# Reviewing an antibody Fv against Microvirga CsbD

The surface that this Fv covered on the general stress protein CsbD from Microvirga was made of helices and adjoining loops, with many charged side chains around a few hydrophobic ones. All structures and effects on binding described here were computed, not measured.

Target: MPQIQDDHIFAGRNMREVQAKWDRLSMSDLAQIKTKAALIARVQEQYGLDREVAAQDVEIWNSDRHF

Starting Fv: VH: EVQLVESGGGLVQPGGSLRLSCAASGFTFSKYWMNWVRQAPGKGLEWVGEIENKANGYTTHYAESVKGRFTISRDDSKNSLYLQMNSLKTEDTAVYYCARLLQSYYGSGLIKVGFDPWGQGTTVTVSS VL: DIVMTQTPLSLSVTPGQPASISCKSSQSLLNSYGLSLLNWVLQKPGQSPQRLIYEASRRFSGVPDRFSGSGSGTDFTLKISRVEAEDVGVYYCMQTLSLYTFGQGTKLEIK

In silico complex, binder last:
Amino acid sequence: MPQIQDDHIFAGRNMREVQAKWDRLSMSDLAQIKTKAALIARVQEQYGLDREVAAQDVEIWNSDRHF
Amino acid sequence: EVQLVESGGGLVQPGGSLRLSCAASGFTFSKYWMNWVRQAPGKGLEWVGEIENKANGYTTHYAESVKGRFTISRDDSKNSLYLQMNSLKTEDTAVYYCARLLQSYYGSGLIKVGFDPWGQGTTVTVSS
Amino acid sequence: DIVMTQTPLSLSVTPGQPASISCKSSQSLLNSYGLSLLNWVLQKPGQSPQRLIYEASRRFSGVPDRFSGSGSGTDFTLKISRVEAEDVGVYYCMQTLSLYTFGQGTKLEIK
């Protein structure tokens, strides 16, 4: 399973699919997110979620997808 | 390790009562919706009911077969889920599992992903 | 209530051969985002249930590649490309669109 480099989580990936899942994050926001931890933090902020719940959501969504 | 452990099962007569407990560990219990699922001997899985988290007001929903007889509660300070079973019937005989709901958010809505983890189960026998 | 119907109810497979299990719902399981809210769950002999597939076709972390789910709306299929001895157990589909409903289960055995 290929992994995204830590310095840019969405390199070589369709950010539109990510934005379709988390539509409160703009394409500009997604372009600036470099790590999974940063994605979790932005999802937490924009959706008003507890960090653990946001992390669980990101991890499950990613379990069969590749960043 | 994320873990759920059920307890309180046993033998009870029809019309009796029993209270099951589910001890949670390895995750922040108060943030998750929780469920009970049962399995009668030699039969398939049957959902029993759910309880939402504190943020959603601890709202409960039940399968029609148990409404009015079963009550789900939780104590977030003890990381514990409970199932109070009253007016028990022989058809309530089953292994009872607790399960954590995996939660996902799309746009404005919660999406129920599935259950993980499941507990190991506790056996309830209602003998006439 | 949404009714889930599985076929077959029992399946006996030679090791290394494929297996296919069908699940049909009485109502569409599509939500407003186009996701089919259908799980596959495995219960191995003597064990509690465990997660396999969510959203009809997505594997949970740690689920081997030989498991694949397909389908949308009302008709769903779970396939195991090469059955192994550890795959023995009962497979349930479960909808999560409106509360929760399990199918009857499909028992997979090795012959």
């Amino acid at each position: 399973m290929p992994q995204i480099q830590d310095d840019h989580i969405f390199a070589g990936r369709n950010m539109r699919e990510v934005q379709a899942k988390w539509d409160r994050l703009s394409m500009s926001d997604l372009a600036q997110i470099k790590t999974k931890a940063a994605l979790i933090a932005r999802v937490q902020e924009q959706y008003g979620l507890d960090r653990e719940v946001a992390a669980q959501d990101v991890e499950i969504w990613n379990s069969d997808r590749h960043f | 390790e994320v873990q759920l452990v059920e307890s309180g099962g046993g033998l009870v007569q029809p019309g009796g009562s029993l209270r099951l407990s589910c001890a949670a560990s390895g995750f922040t219990f108060s943030k998750y919706w929780m469920n009970w699922v049962r399995q009668a001997p030699g039969k398939g899985l049957e959902w029993v009911g759910e309880i939402e988290n504190k943020a959603n007001g601890y709202t409960t929903h039940y399968a029609e077969s148990v409404k009015g007889r079963f009550t789900i509660s939780r104590d977030d300070s003890k990381n514990s889920l409970y199932l109070q079973m009253n007016s028990l019937k022989t058809e309530d005989t089953a292994v009872y599992y607790c399960a954590r709901l995996l939660q996902s958010y799309y746009g404005s809505g919660l999406i129920k992903v599935g259950f993980d983890p499941w507990g190991q189960g506790t056996t309830v026998t209602v003998s006439s | 209530d949404i009714v889930m119907t599985q076929t077959p109810l029992s399946l006996s497979v030679t090791p290394g051969q494929p297996a296919s299990i069908s699940c049909k719902s009485s109502q569409s399981l599509l939500n407003s985002y186009g996701l089919s809210l259908l799980n596959w769950v495995l219960q191995k002999p003597g064990q509690s249930p465990q997660r396999l597939i969510y959203e009809a076709s997505r594997r949970f972390s740690g689920v081997p590649d030989r498991f694949s789910g397909s389908g949308s709306g009302t008709d769903f299929t779970l396939k195991i490309s090469r059955v192994e001895a550890e795959d023995v157990g009962v497979y349930y589909c479960m909808q999560t669109l409106s509360l929760y409903t399990f199918g009857q289960g499909t028992k997979l055995e090795i012959k």

Binder residues are marked HC (heavy chain) or LC (light chain), and numbering is sequential along each chain.

Initially, CDR-H1 faced target D50, E52 and V53, while CDR-H3 reached from target K21 across to Q56, D57 and I60. CDR-L2 lay against target S63, D64 and R65. Each variant was compared with its parent, the best design up to that point.

## HC F27→V and LC R58→D

Of the two, the parent and this double mutant, the better predicted binder was the parent. LC R58 in CDR-L2 had lain against target D64 and R65, forming a salt bridge with D64, while HC F27 had only grazed target E52. The variant could not be placed reliably. Repulsion between aspartates was plausible, but neither mutation was tested alone.

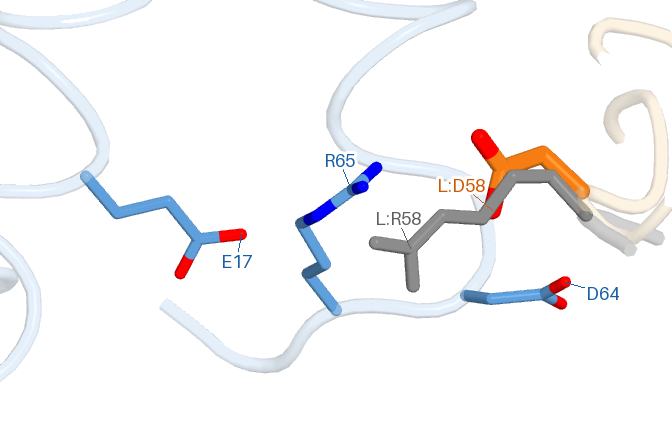
LC R58→D is shown with the old side chain gray, the new one orange, and target E17, D64 and R65 blue. The close-ups each come from a single predicted structure, whose polar contacts are dashed; the discussion ignores those that don't recur across predictions.

## LC R58→K

Carrying LC R58→K, the Fv was predicted to bind more weakly than the parent. Its position on the target was uncertain, leaving the fate of the salt bridge unknown. Since lysine kept the positive charge, arginine's reach or broader hydrogen-bonding group probably mattered.

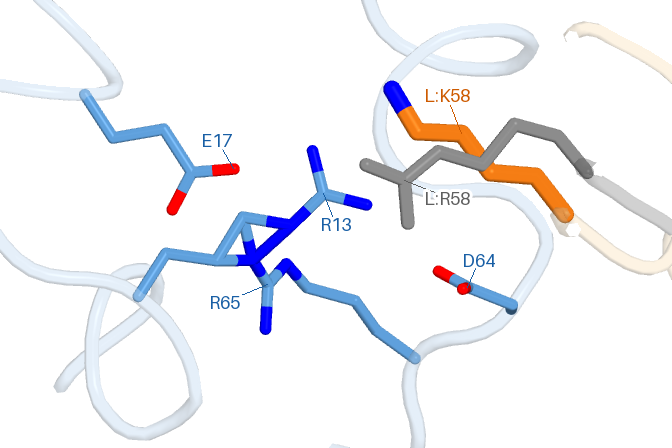
LC R58→K is shown with target R13, E17, D64 and R65.

## HC G107→P and LC R58→H

The bottom line on this pair was poorer predicted binding. HC G107 in CDR-H3 had skimmed target K21, D23, R24 and Y47, and no dependable model of the new contacts emerged. Proline may have constrained the loop, while histidine, being mostly uncharged, was unlikely to keep the salt bridge to target D64.

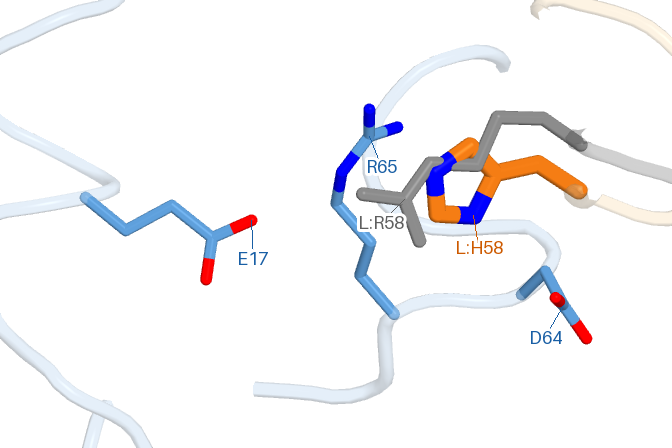
LC R58→H is shown with target E17, D64 and R65.

## HC A55→K and LC F60→Y

Between the parent and this variant, the better predicted binder was the variant, by far. In CDR-H2, HC A55 had made no lasting contact, whereas the longer lysine hydrogen-bonded to the backbone of target G48. LC F60 had brushed target S63, whereas tyrosine rested against the hydrophobic target I60. Either mutation could have supplied the gain, and both were carried forward.

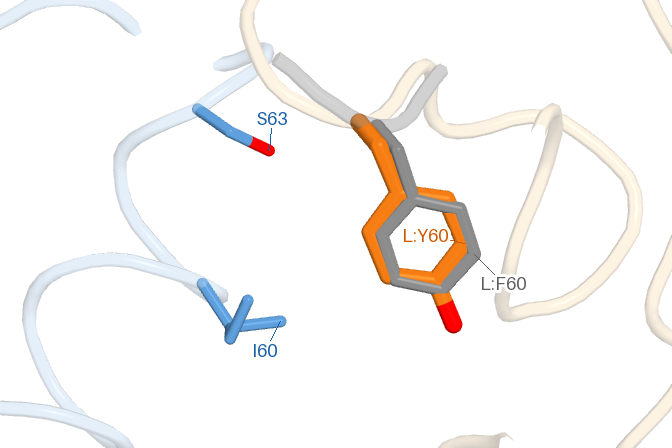
LC F60→Y is shown with target I60 and S63.

## LC S57→N

With LC S57→N, the Fv was expected to bind about as well as the parent. Serine and asparagine alike made only glancing contact with target D64. A hydrogen bond from HC Y106 to target W61 disappeared at no evident cost, and the parent was retained.

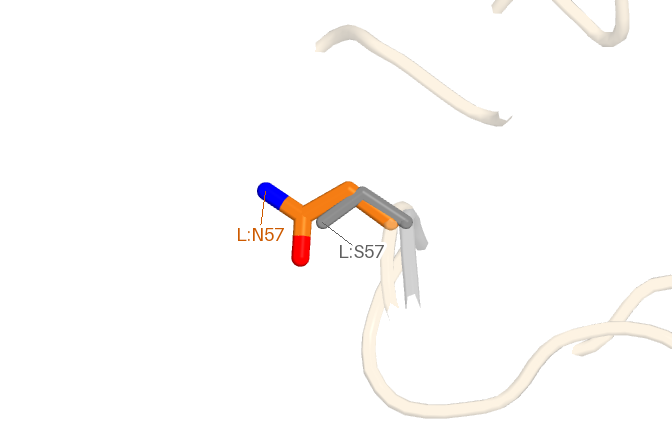
LC S57→N is shown with no target residue close enough to be drawn.

## HC Y32→S

The verdict on HC Y32→S was poorer modelled binding. This CDR-H1 tyrosine had leaned on target E52 and hydrogen-bonded to it, while serine made no steady contact. HC K31 lost its packing against target D50, and the hydrogen bonds from HC K55 to target G48 and from HC Q103 to target Q56 vanished. New CDR-H3 contacts with target A20 and Y47 did not compensate.

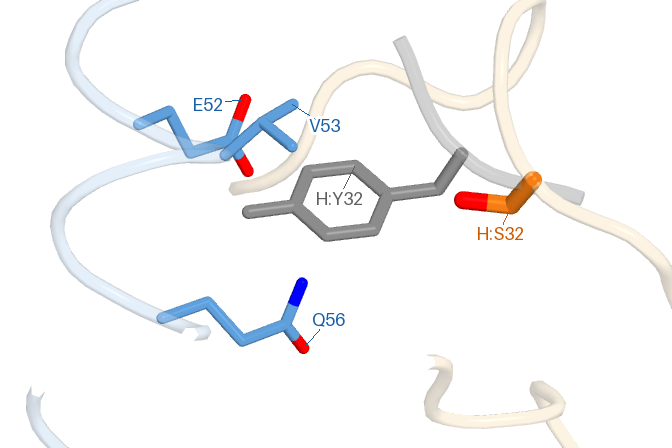
HC Y32→S is shown with target E52, V53 and Q56.

## HC Y32→V

Of the parent and the HC Y32→V variant, the parent was predicted to bind far better. The variant had no trustworthy bound arrangement. Short, branched valine offered neither the ring nor the hydroxyl of the tyrosine that had engaged target E52, which probably contributed.

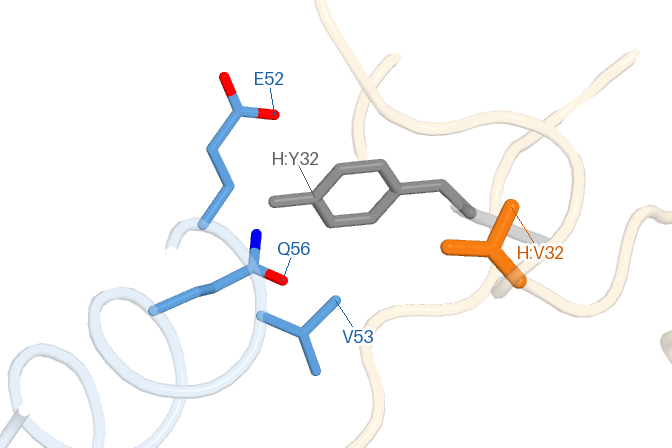
HC Y32→V is shown with target E52, V53 and Q56.

## LC R58→N

Bearing LC R58→N, the Fv was computed to be a weaker binder than the parent. In this parent, arginine formed salt bridges with target E17 and D64, whereas the shorter, neutral asparagine scarcely reached target D64 and R65. LC R59 gained packing against target D64, but HC K55 lost its bond to target G48.

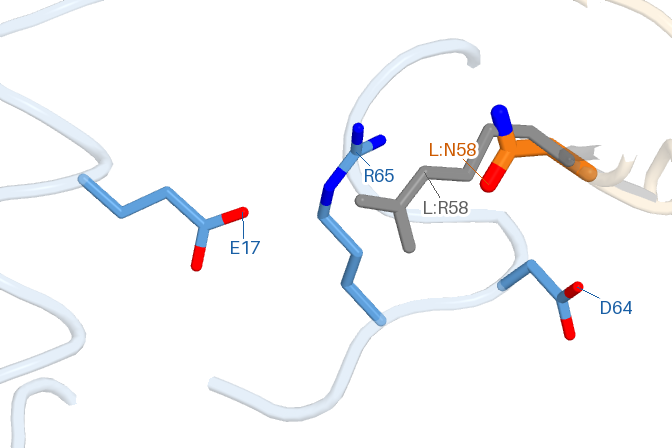
LC R58→N is shown with target E17, D64 and R65.

## HC G107→M and HC K112→R

The net result of these mutations was improved predicted binding. Where glycine had only skirted the target, HC M107 settled against target D23 and made a backbone hydrogen bond to R24. HC position 112 had no persistent contact before or after. HC Y105 also gained packing with target V53, while HC Y106 lost its bond to target W61. The contacts pointed toward methionine without isolating its effect, and both mutations entered the parent.

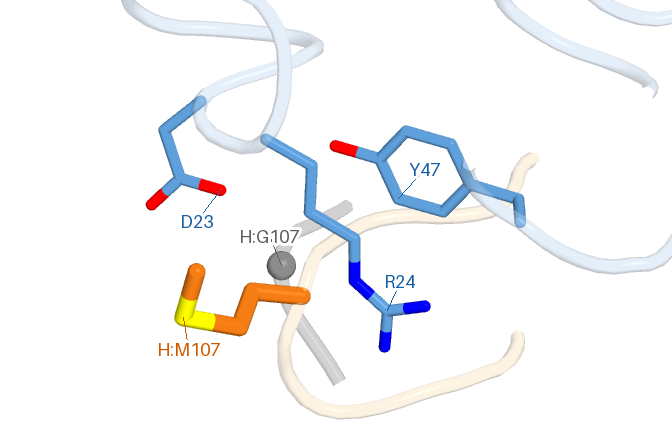
HC G107→M is shown with target D23, R24 and Y47.

## HC M107→G and LC R58→H

Neither this variant nor the parent was clearly the better predicted binder, so the parent stayed. Glycine gave up the packing against target D23 but kept the backbone bond to R24. Histidine remained against target D64 and R65, exchanging the salt bridge for hydrogen bonds to both. It may also have eased the repulsion between arginine and target R65. This tolerance cast suspicion on proline in the earlier histidine variant, although the parents differed.

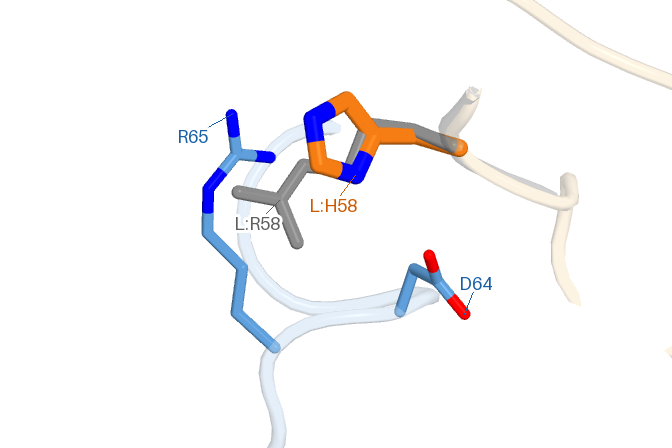
LC R58→H is shown with target D64 and R65.

## LC R58→G

Carrying LC R58→G, the Fv was expected to bind far more weakly than the parent. The salt bridge to target D64 and the packing against D64 and R65 dwindled to a faint touch on D64. LC E55 also lost its salt bridge to target R65, and LC Y54 its hydrogen bond to the target W61 backbone, suggesting that the missing side chain had supported its neighbours.

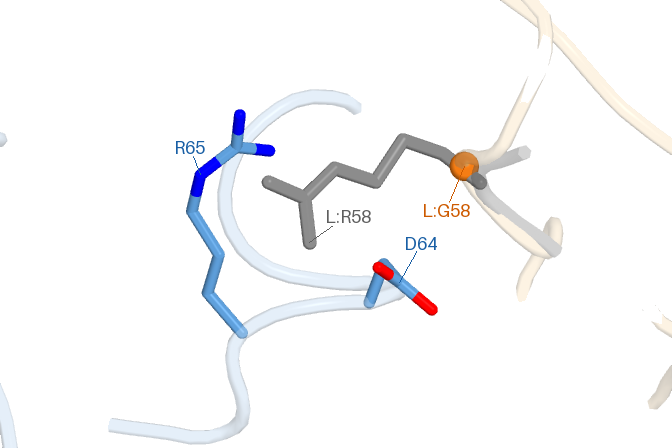
LC R58→G is shown with target D64 and R65.

## LC R58→G and LC R59→S

The bottom line on replacing both arginines was far poorer computed binding. Serine preserved the backbone hydrogen bonds of LC R59 to target S63 and D64, but neither position kept its salt bridge to D64. LC Y54 lost its bonds to target W61 and R65, and LC E55 its pairing with target R65. Because the glycine mutation alone had been so costly, serine's share was unclear.

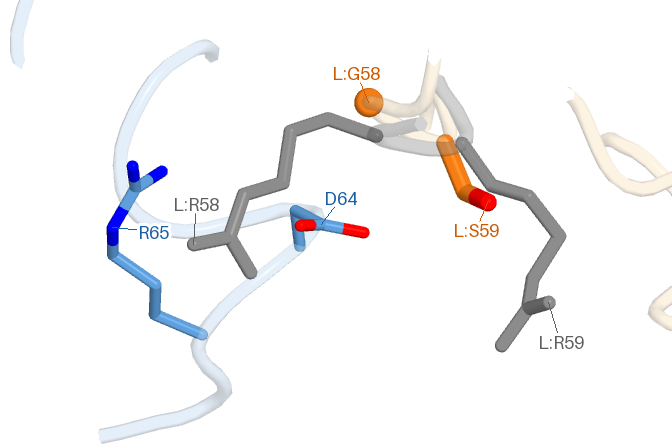
LC R58→G and LC R59→S are shown with target D64 and R65.

## HC F29→L

Of the parent and the HC F29→L variant, the better predicted binder was the variant, which became the parent. Neither side chain contacted the target steadily, but nearby HC Y32 regained packing against target Q56. The smaller leucine may have acted indirectly, by adjusting how CDR-H1 sat.

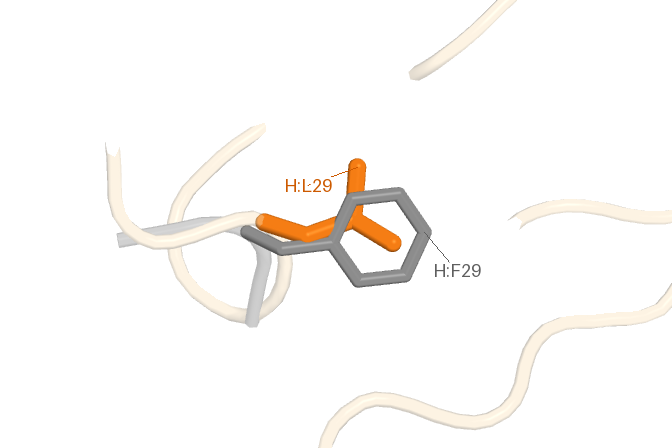
HC F29→L is shown with no target residue near enough to be drawn.

## HC K31→I and HC Y106→V

With these mutations, the Fv was modelled as a weaker binder than the parent. Isoleucine kept lysine's packing against target D50 and V53 and added E52, but lost the salt bridge to D50. HC Y106 had rested against target K21, which valine hardly reached. New hydrogen bonds to target D23, from LC Y33 and the HC M107 backbone, apparently fell short of offsetting these losses.

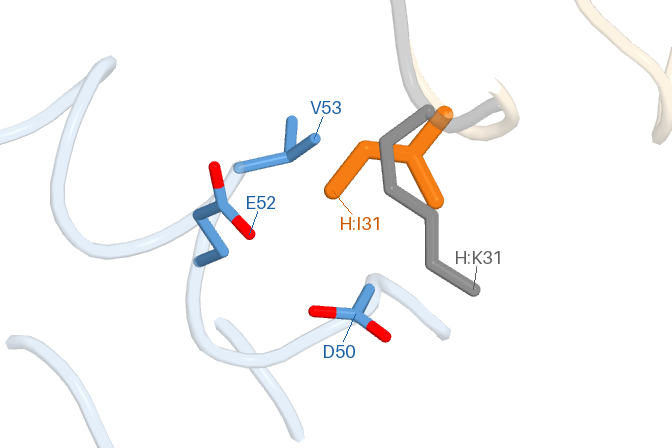
HC K31→I is shown with target D50, E52 and V53.

## HC T28→S and HC Y32→A

The verdict on this pair was far poorer predicted binding. Serine retained threonine's hydrogen bonds to target E52, whereas alanine lost tyrosine's hold on target E52 and Q56. HC K31 also lost its packing with target V53, and LC Y54 its bond to target W61. Given the earlier single mutations of HC Y32, alanine was the likelier cause.

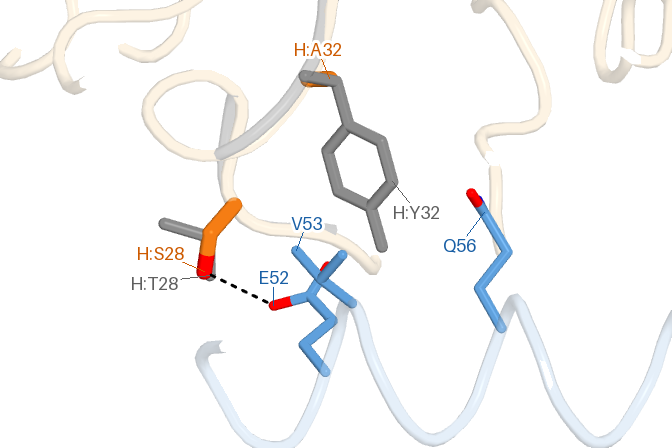
HC T28→S and HC Y32→A are shown with target E52, V53 and Q56.

## HC Q103→L and HC M107→G

Between this variant and the parent, the predictions favored the parent. Leucine kept glutamine's backbone hydrogen bond to target Q56. Glycine traded methionine's contacts with target D23 and R24 for a bond between its backbone and that of target K21. The bonds from HC K55 to target G48 and from LC Y54 to target W61 were lost. Glycine had been tolerated alongside LC R58→H, so the decline could not be assigned to it alone.

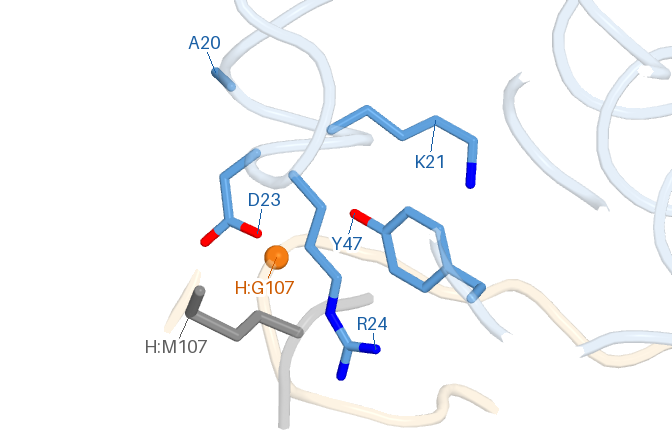
HC M107→G is shown with target A20, K21, D23, R24 and Y47.

## The highest-ranked design

The best design combined HC F29→L, HC A55→K, HC G107→M, HC K112→R and LC F60→Y. It was predicted to bind far better than the starting Fv, with a confidently modelled interface.

Its sequence: VH: EVQLVESGGGLVQPGGSLRLSCAASGFTLSKYWMNWVRQAPGKGLEWVGEIENKKNGYTTHYAESVKGRFTISRDDSKNSLYLQMNSLKTEDTAVYYCARLLQSYYMSGLIRVGFDPWGQGTTVTVSS VL: DIVMTQTPLSLSVTPGQPASISCKSSQSLLNSYGLSLLNWVLQKPGQSPQRLIYEASRRYSGVPDRFSGSGSGTDFTLKISRVEAEDVGVYYCMQTLSLYTFGQGTKLEIK

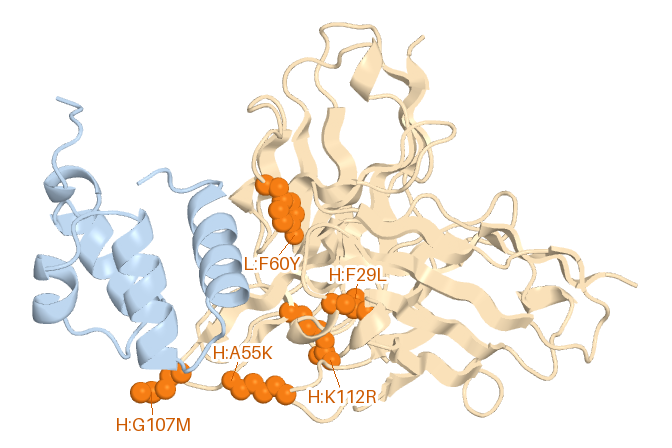
The whole complex is shown with the target pale blue, the binder pale orange, and side chains that differ from the start as orange spheres.

## What CsbD wants from a binder

At target D50 and E52, the predictions favored tyrosine at HC 32 and, less certainly, lysine at HC 31, with leucine at HC 29 in an apparently indirect role. At target D64 and R65, they favored a sizeable hydrogen-bonding side chain at LC 58. Arginine served and histidine was tolerated in one combination, but lysine's positive charge was not enough. LC Y54, LC E55 and LC R59 completed that polar network.

The preferred design also had lysine at HC 55 reaching target G48, tyrosine at LC 60 against target I60, and methionine at HC 107 against target D23 and R24, although each arrived with a second mutation. HC L102 through HC Y106 supplied packing and hydrogen bonds across the site, but their individual requirements remained unresolved.

The predictions argued against serine, valine or alanine at HC 32 and against glycine, asparagine or lysine at LC 58. Aspartate at LC 58 and proline at HC 107 were also suspect, on the evidence of paired mutations only.